The target is a DUF4180 domain-containing protein.

Target sequence: MKIEKVEAAGGNIAIVSSNEILIEDVQSALDLMATVQYEADCDRIIINKSLISERFFDLKTRLAGEILQKFINYRKKLAIVGDFSVYSSQSLKDFIYESNKGNAIFFLPSEEQAIEKLSI

Starting minibinder sequence: MREELLRRFQEARASGSSPIEWLILFQLEESDDLDDPLVREVVSIFRSAYEAGATDPEAAAREAIAYLRSQ

Predicted starting complex, target first:
Amino acid sequence: MKIEKVEAAGGNIAIVSSNEILIEDVQSALDLMATVQYEADCDRIIINKSLISERFFDLKTRLAGEILQKFINYRKKLAIVGDFSVYSSQSLKDFIYESNKGNAIFFLPSEEQAIEKLSI
Amino acid sequence: MREELLRRFQEARASGSSPIEWLILFQLEESDDLDDPLVREVVSIFRSAYEAGATDPEAAAREAIAYLRSQ
């Protein structure tokens, strides 16, 4: 896993990259948050959708709720970058819409938008 | 099921994250657990509030918790 730090309002934002899936369950999400905190001292993380298990986006697995609750509990912010128009579930679309209106978890089409949203 | 739902709602409410409370609804709507009348009633409470234009799930969460505790 590689971490790129980007300077923004309120400190640095971490952009993570890897050849492997970084988020596939609660433990891997906790490990990611801990690694970014230890190595980069960042509370705001940008990750590409391709580094997240597709089970996250399958709401019947309940994986999204379990993982995102941990980000909230540890006061981390997360921006997931990618093309979300590929999903047909109306419940998932409703969630993405509601999540983007919040202040912690964002689903955005580009790193530039993720940096802007997390800097607010 | 009842105890797990109560725990998830209480945790989400304690963190002050209304998107996470809505996510509980959105996940339940897709779940195989809709065969359970308890789950159907919780979904009905939240979906009704969401469709009525609620911006904060707090009232729906309180109603769902009260329903779950009465079971």
């Amino acid at each position: 896993m590689k971490i790129e730090k980007v300077e923004a309002a309120g400190g640095n934002i971490a952009i993570v990259s890897s050849n492997e899936i970084l988020i596939e369950d609660v433990q891997s999400a906790l490990d990611l948050m801990a690694t970014v905190q230890y190595e980069a001292d960042c509370d705001r993380i940008i990750i590409n959708k391709s580094l997240i298990s597709e089970r996250f986006f399958d709401l019947k697995t309940r994986l999204a709720g379990e993982i995102l609750q941990k980000f909230i509990n540890y006061r981390k912010k997360l921006a997931i970058v990618g093309d979300f128009s590929v999903y047909s579930s109306q419940s998932l679309k409703d969630f993405i819409y509601e999540s983007n209106k919040g202040n912690a978890i964002f689903f955005l089409p580009s790193e530039e938008q993720a940096i802007e949203k997390l800097s607010i | 099921m009842r105890e797990e739902l109560l725990r998830r709602f209480q945790e989400a409410r304690a963190s002050g994250s209304s998107p996470i409370e809505w996510l509980i609804l959105f996940q339940l709507e897709e779940s195989d657990d809709l065969d359970d009348p308890l789950v159907r009633e919780v979904v009905s409470i939240f979906r009704s509030a969401y469709e009525a234009g609620a911006t904060d799930p707090e009232a729906a969460a309180r109603e769902a918790i009260a329903y779950l505790r009465s079971q």

None of these binders has been made or tested, so every structure and outcome below is computed rather than measured.

## Round 1

What do S17I, F26W and E30D do to the starting design?

They are predicted to impair binding greatly, so the start remains the working design. Binder residue 17 loses its contact with target Ile72, while Trp26 covers the same patch as Phe26. Asp30, one carbon shorter than glutamate, hydrogen bonds to target Ser89 and Ser91 but no longer reaches Lys60.

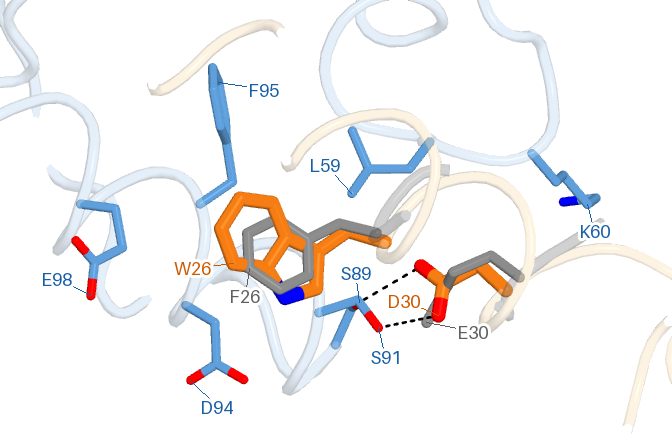
F26W and E30D near target Lys60, Ser91 and Phe95, with old side chains in gray, new ones in orange and target residues in blue. Throughout, dashed lines are the polar contacts of just the one model drawn; the text counts only contacts that most of the models share.

## Round 2

How does the binder fare with I20L, S31Q and R47F?

It comes out far behind in the prediction, with no reliable placement on the target. Ser31 makes little contact to begin with, so the likelier costs are reshaping Ile20, which fits against target Leu68 and Ile72, and removing Arg47's salt bridge to target Asp94.

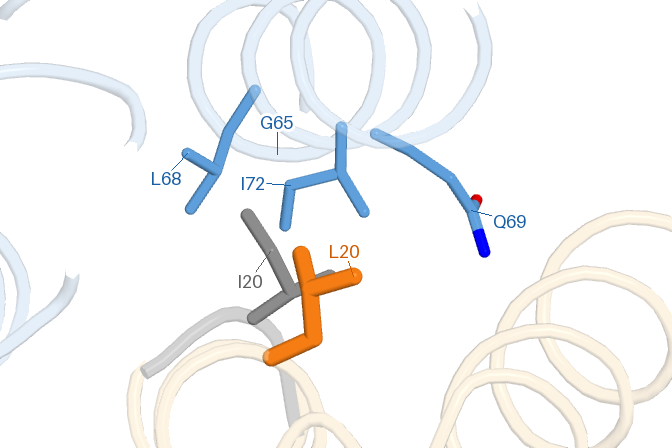
I20L beside target Leu68, Gln69 and Ile72.

## Round 3

What happens when F26W is paired with S48R?

The pair is computed to be unfavorable. Binder residue 48 has no lasting target contact in either form, and Trp26 keeps phenylalanine's partners. Elsewhere, Glu11, Pro19 and Ile20 lose contacts with target Asn73, Glu98 and Ile72 respectively, suggesting that the larger ring shifts the binder.

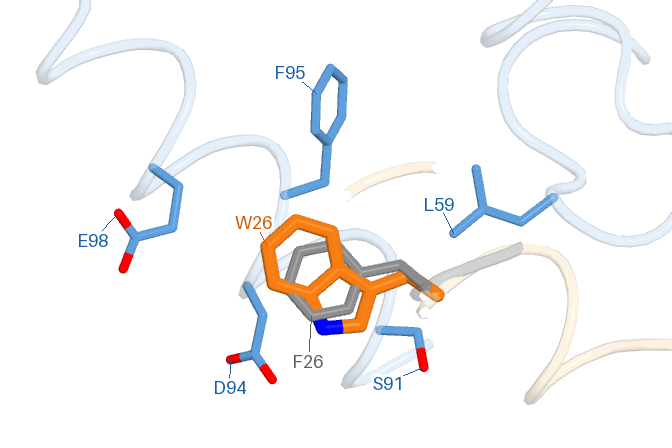
F26W against target Ser91, Asp94, Phe95 and Glu98.

## Round 4

Where do E11M, L28Y and D33S lead?

Together they are predicted to impair binding severely, and the bound arrangement becomes uncertain. Methionine cannot reproduce Glu11's hydrogen bond to target Asn73, nor serine Asp33's salt bridge to target Arg62. Tyr28 also adds bulk where leucine only grazes that arginine.

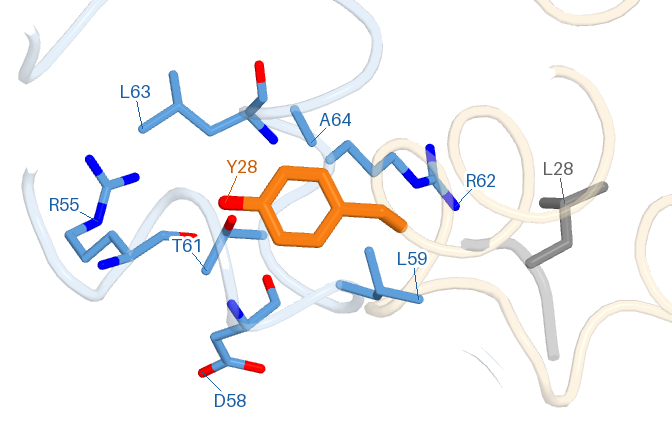
L28Y, overlaid on the earlier pose, near target Leu59, Arg62 and Leu63.

## Round 5

What is the effect of E3D and Y50R?

These changes are predicted to improve binding, and both enter the working design. Tyr50 lies against target Asp94 and Glu98 and hydrogen bonds to the latter, whereas Arg50 forms a salt bridge with Glu98. Binder Trp22 gains a hydrogen bond to the same glutamate, although Arg47 loses its bridge to target Asp94. Since residue 3 makes no steady contact, the positive charge beside this acidic patch is the likelier cause.

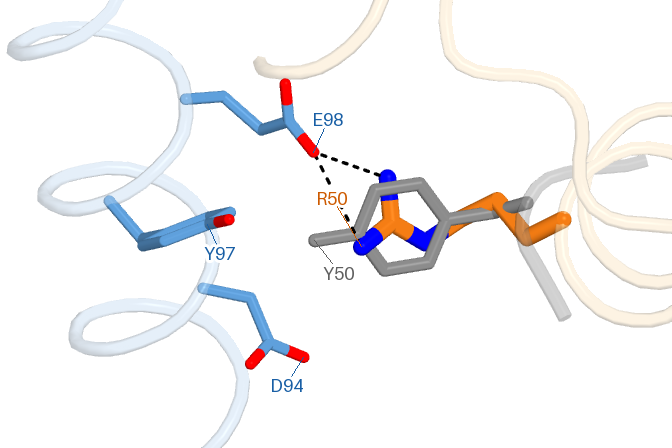
Y50R beside target Asp94, Tyr97 and Glu98.

## Round 6

How do L23M, F26V and E30I compare with the new working design?

They come out far behind in the prediction, which finds no dependable pose. Leu23 and Phe26 both rest on target Phe95, so that hydrophobic contact is altered from two sides. Isoleucine also cannot make Glu30's hydrogen bonds to target Ser89 and Ser91.

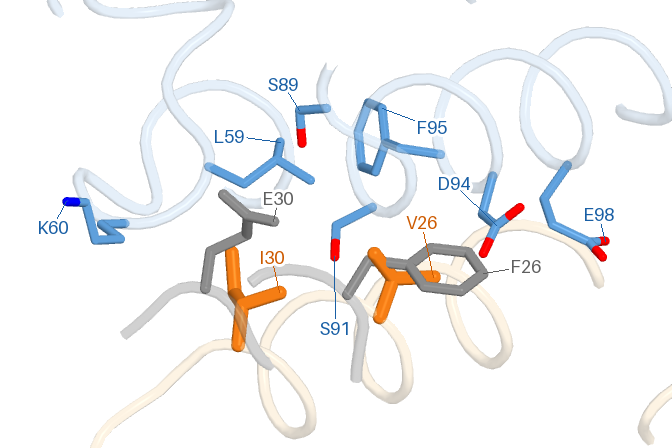
E30I and F26V near target Ser89, Ser91 and Phe95.

## Round 7

What follows from A12G, S15A and E30K?

The set is computed to be strongly unfavorable, and the binder cannot be placed with confidence. Ala12's backbone and Ser15 both hydrogen bond to target Gln69; glycine may loosen their helix, and Ala15 lacks the hydroxyl. Lys30 would also bring a positive charge near target Lys60.

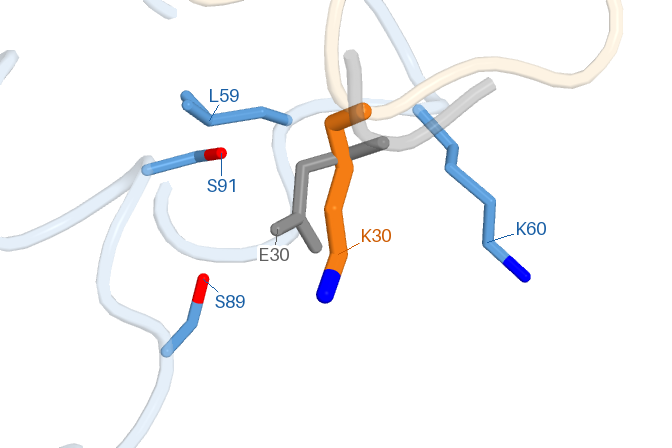
E30K near target Lys60, Ser89 and Ser91.

## Round 8

Do W22H and D33Y help or hurt?

They are predicted to impair binding heavily, leaving no trustworthy complex to inspect. In the working design, Trp22 both leans on and hydrogen bonds to target Glu98, which the smaller histidine may not manage. Tyr33 gives up the charge that pairs with target Arg62.

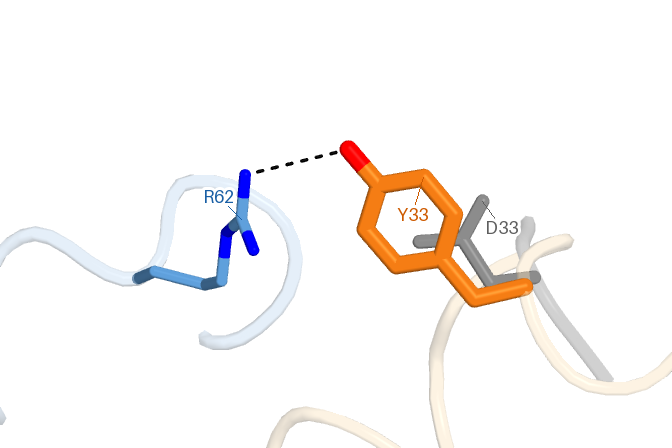
D33Y beside target Arg62.

## Round 9

What if two glutamates become histidines, through E11H and E30H?

The variant comes out far behind in the prediction, its position unresolved. Glu11 hydrogen bonds to target Asn73, and Glu30 to target Ser89 and Ser91. A mostly neutral ring probably substitutes poorly for a flexible carboxylate at one or both sites.

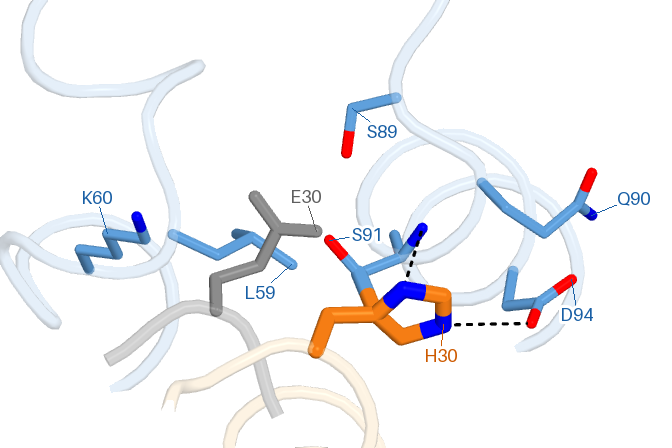
E30H near target Lys60, Ser89 and Ser91.

## Round 10

How do I20P, Q27N and D33E turn out?

They are computed to be very unfavorable and yield no reliable pose. Proline may distort the binder helix where Ile20 meets target Leu68. Asparagine may be too short for Gln27's hydrogen bond to the backbone of target Gly65, while Glu33 keeps its charge but alters the reach toward target Arg62.

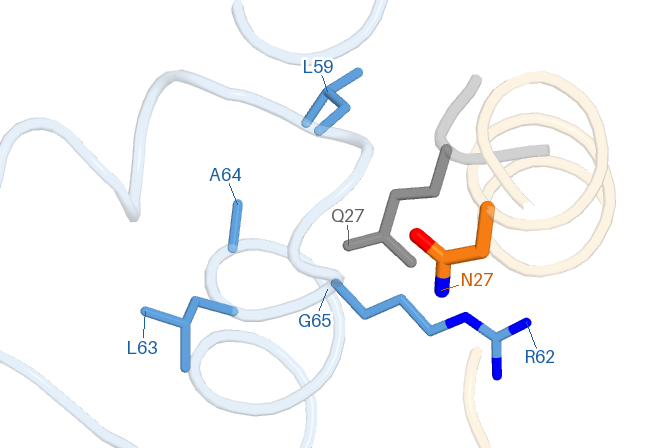
Q27N beside target Leu59, Arg62 and Gly65.

## Round 11

What do the aromatic changes E11Y, L23F and E30Y bring?

They are predicted to impair binding sharply, and no convincing arrangement emerges. Leu23 sits against target Ala64, Gly65 and Phe95, where a rigid ring may not fit. The tyrosines also replace both hydrogen-bonding glutamates changed in round 9, so the cause cannot be singled out.

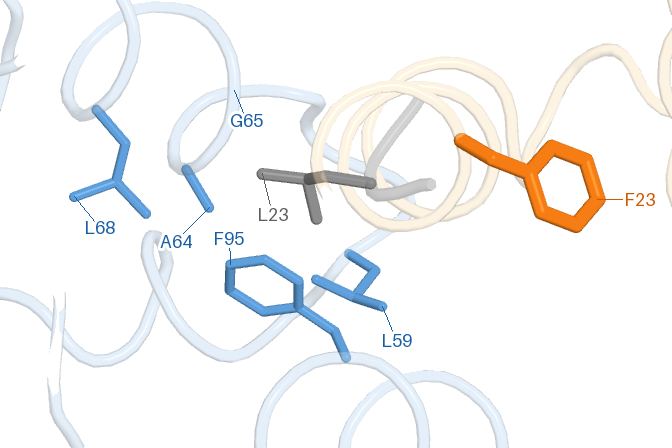
L23F, overlaid on the earlier pose, among target Ala64, Gly65, Leu68 and Phe95.

## Round 12

What comes of P19E, L23A and Q27H?

This combination comes out ahead in the prediction and becomes the working design. Where Pro19 touches target Ser99, Glu19 lies along target Leu68 and Ile72 and hydrogen bonds to the backbone of Asn103. Ala23 keeps only the contact with target Phe95, but its small size may make room for Glu19.

His27 rests against target Lys60 and Arg62, giving up the hydrogen bond to Gly65. Binder Ile20 regains target Ile72 and Arg47 regains target Asp94, while Glu11 loses its contacts.

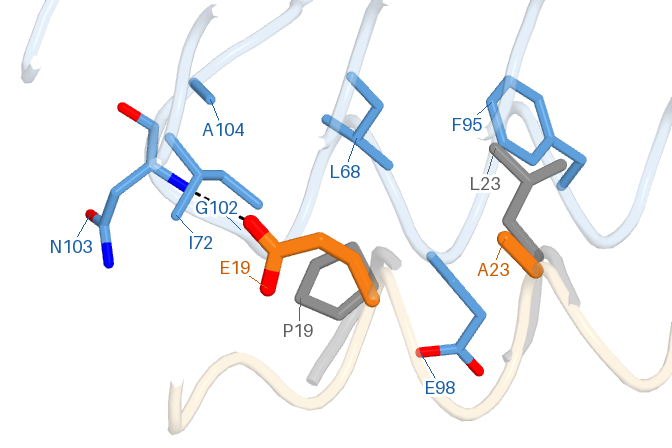
P19E and L23A near target Leu68, Ile72, Phe95 and Asn103.

## Round 13

How does that design respond to E4H, A23I and R47M?

The changes are computed to be highly unfavorable. Ile23 touches more of the target than alanine does, adding Leu68 and Ser99, but binder Glu19 loses its own contact with Leu68, which suggests competition for space. The salt bridges from Glu4 to target Arg62 and from Arg47 to target Asp94 also disappear.

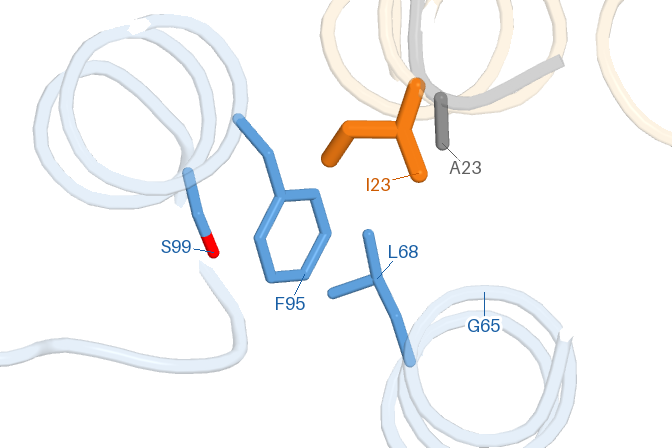
A23I beside target Leu68, Phe95 and Ser99.

## Round 14

What about W22H, H27Y and E29Q?

This variant comes out far behind in the prediction and has no well-defined pose. It again replaces Trp22, a partner of target Glu98. It also enlarges the ring beside target Lys60 and Arg62 and neutralizes Glu29, which hydrogen bonds to target Ser91. Any of these could contribute.

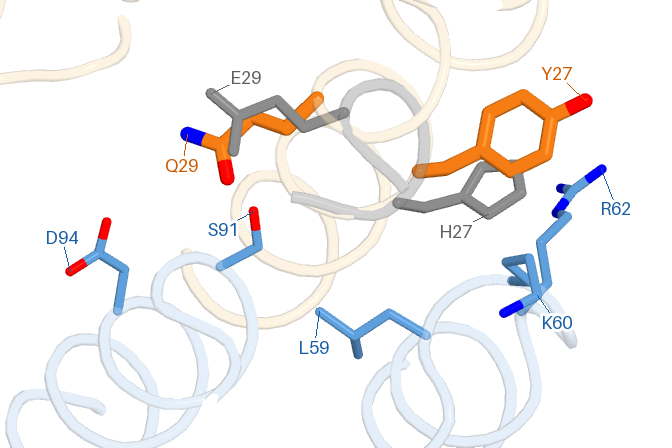
E29Q and H27Y, overlaid on the earlier pose, near target Lys60, Arg62 and Ser91.

## Round 15

Where do F26S, H27M and S31Y leave the binder?

They are predicted to impair binding greatly, and the binder adopts a different pose. Neither Ser26 nor Met27 holds a target contact, and Tyr31 only brushes target Ser91. Losing the Phe26 ring, which spans target Ser91, Asp94, Phe95 and Glu98, plausibly removes an anchor.

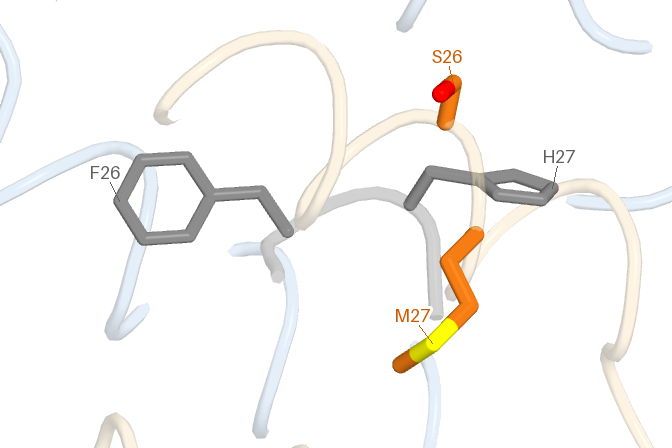
F26S and H27M, with the earlier binder overlaid on the variant's pose and no target residue near enough to draw.

## Round 16

What results from F26V with H27E?

The pair is computed to be strongly unfavorable. Glu27 recovers the hydrogen bond to the backbone of target Gly65, but Val26 falls short of target Glu98. Binder Glu29 and Glu30 lose hydrogen bonds to target Ser91 and Ser89 respectively, so the phenyl ring may help seat this end of the helix.

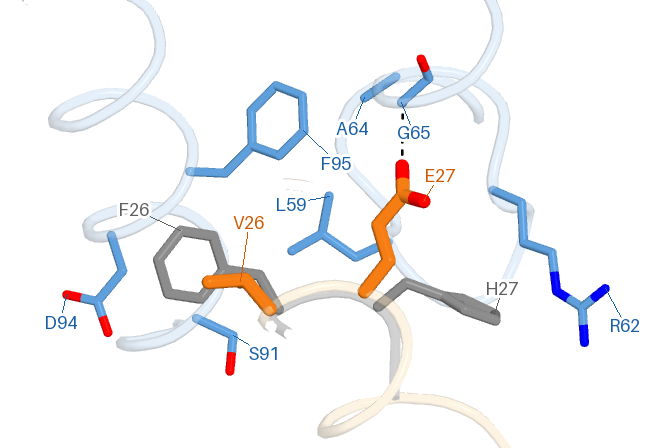
F26V and H27E near target Arg62, Gly65, Ser91 and Phe95.

## Round 17

How do Q10R and H27Q perform?

They come out far behind in the prediction. Gln27 restores its contact with target Leu59 and its hydrogen bond to Gly65, yet binder Glu4 loses its bridge to target Arg62 and Phe26 loses target Ser91. Residue 10 has no steady contact before or after, so any effect of its new charge is presumably indirect.

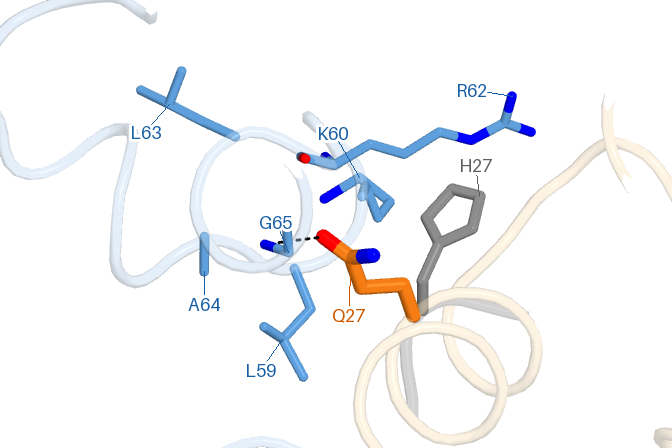
H27Q beside target Leu59, Arg62 and Gly65.

## Round 18

What does H27Q do alongside L25F and R69E?

This set is predicted to improve binding and joins the working design. Gln27 makes the same contacts as in round 17, so they alone cannot explain the result. Binder Glu11 returns to target Gln69 and Asn73 and Glu19 adds target Gly102, while Arg47 loses its salt bridge. Binder residues 25 and 69 stay off the interface, and the contacts do not reveal their contribution.

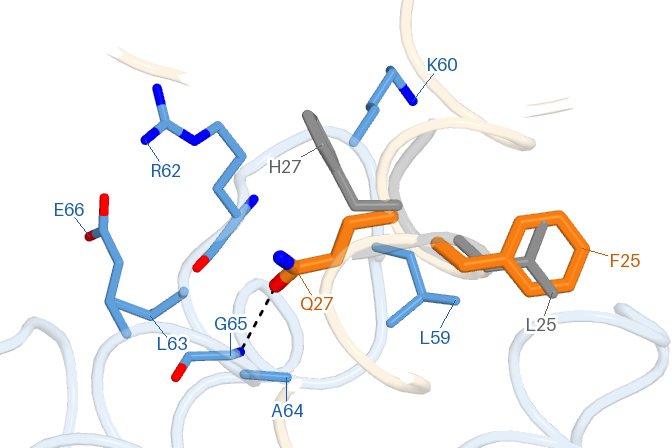
H27Q and L25F, shown with target Leu59, Arg62 and Gly65.

## Round 19

What happens when A23L, F25L and R50Y restore three starting residues?

The reversal is computed to be very unfavorable and is not kept. Leu23 and Tyr50 recover their original contacts, and residue 25 still makes none. However, the salt bridge to target Glu98 is gone, and binder Glu19 no longer lies against target Leu68, Ile72 or Gly102. As in round 13, a larger residue 23 seems to interfere with Glu19.

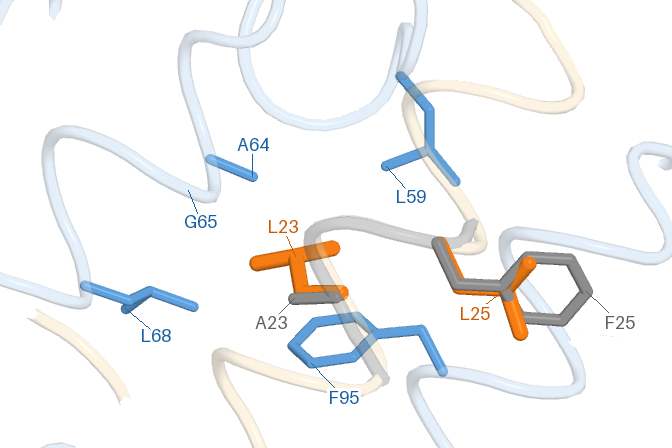
A23L and F25L, shown with target Ala64, Gly65, Leu68 and Phe95.

## What the predictions favor

The best design is the one from round 18, carrying E3D, P19E, L23A, L25F, Y50R and R69E, with Gln27 restored. It comes out far ahead of the start in the prediction, and its interface is modelled with confidence.

Final sequence: MRDELLRRFQEARASGSSEIEWAIFFQLEESDDLDDPLVREVVSIFRSAREAGATDPEAAAREAIAYLESQ

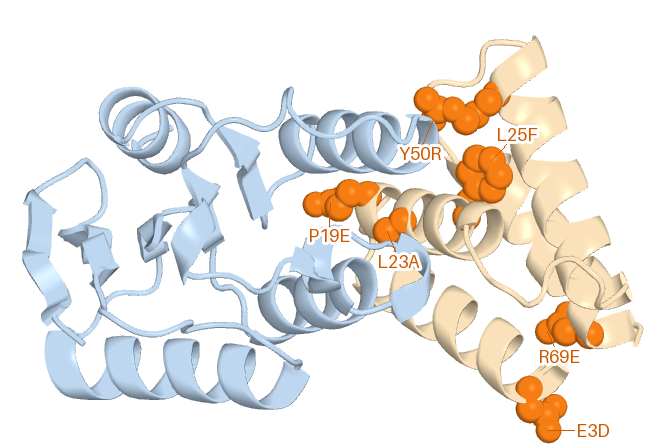
The whole final complex, with the target in pale blue, the binder in pale orange and side chains that differ from the start as orange spheres.

What does this target want from a binder? Because the changes come in groups, individual preferences are inferences, but the binder's second helix carries most of the interface. The predictions favor phenylalanine at 26 against target Phe95 and its neighbors, and isoleucine at 20 against target Leu68 and Ile72. They also favor glutamate at 19, reaching the backbone of target Asn103, together with a small alanine at 23.

Around that center, they favor matched polar groups. Binder Trp22 and Arg50 engage target Glu98, Glu29 and Glu30 hydrogen bond to target Ser91, and Glu30 also reaches target Ser89. On the first helix, Glu4 pairs with target Arg62 and Glu11 with target Asn73. Gln27 reaches the backbone of target Gly65, although histidine also appears there in a favorable round.

The predictions argue against replacing Glu30, enlarging or shrinking Phe26, or putting bulk at 23 when Glu19 is present. Every set that alters Glu11, Ile20, Trp22 or Asp33 also falls far behind, even though Asp33 makes no steady contact in the final complex. Overall, they favor side chains that leave room for their neighbors and preserve the surrounding hydrogen bonds over those that simply add hydrophobic bulk at the interface.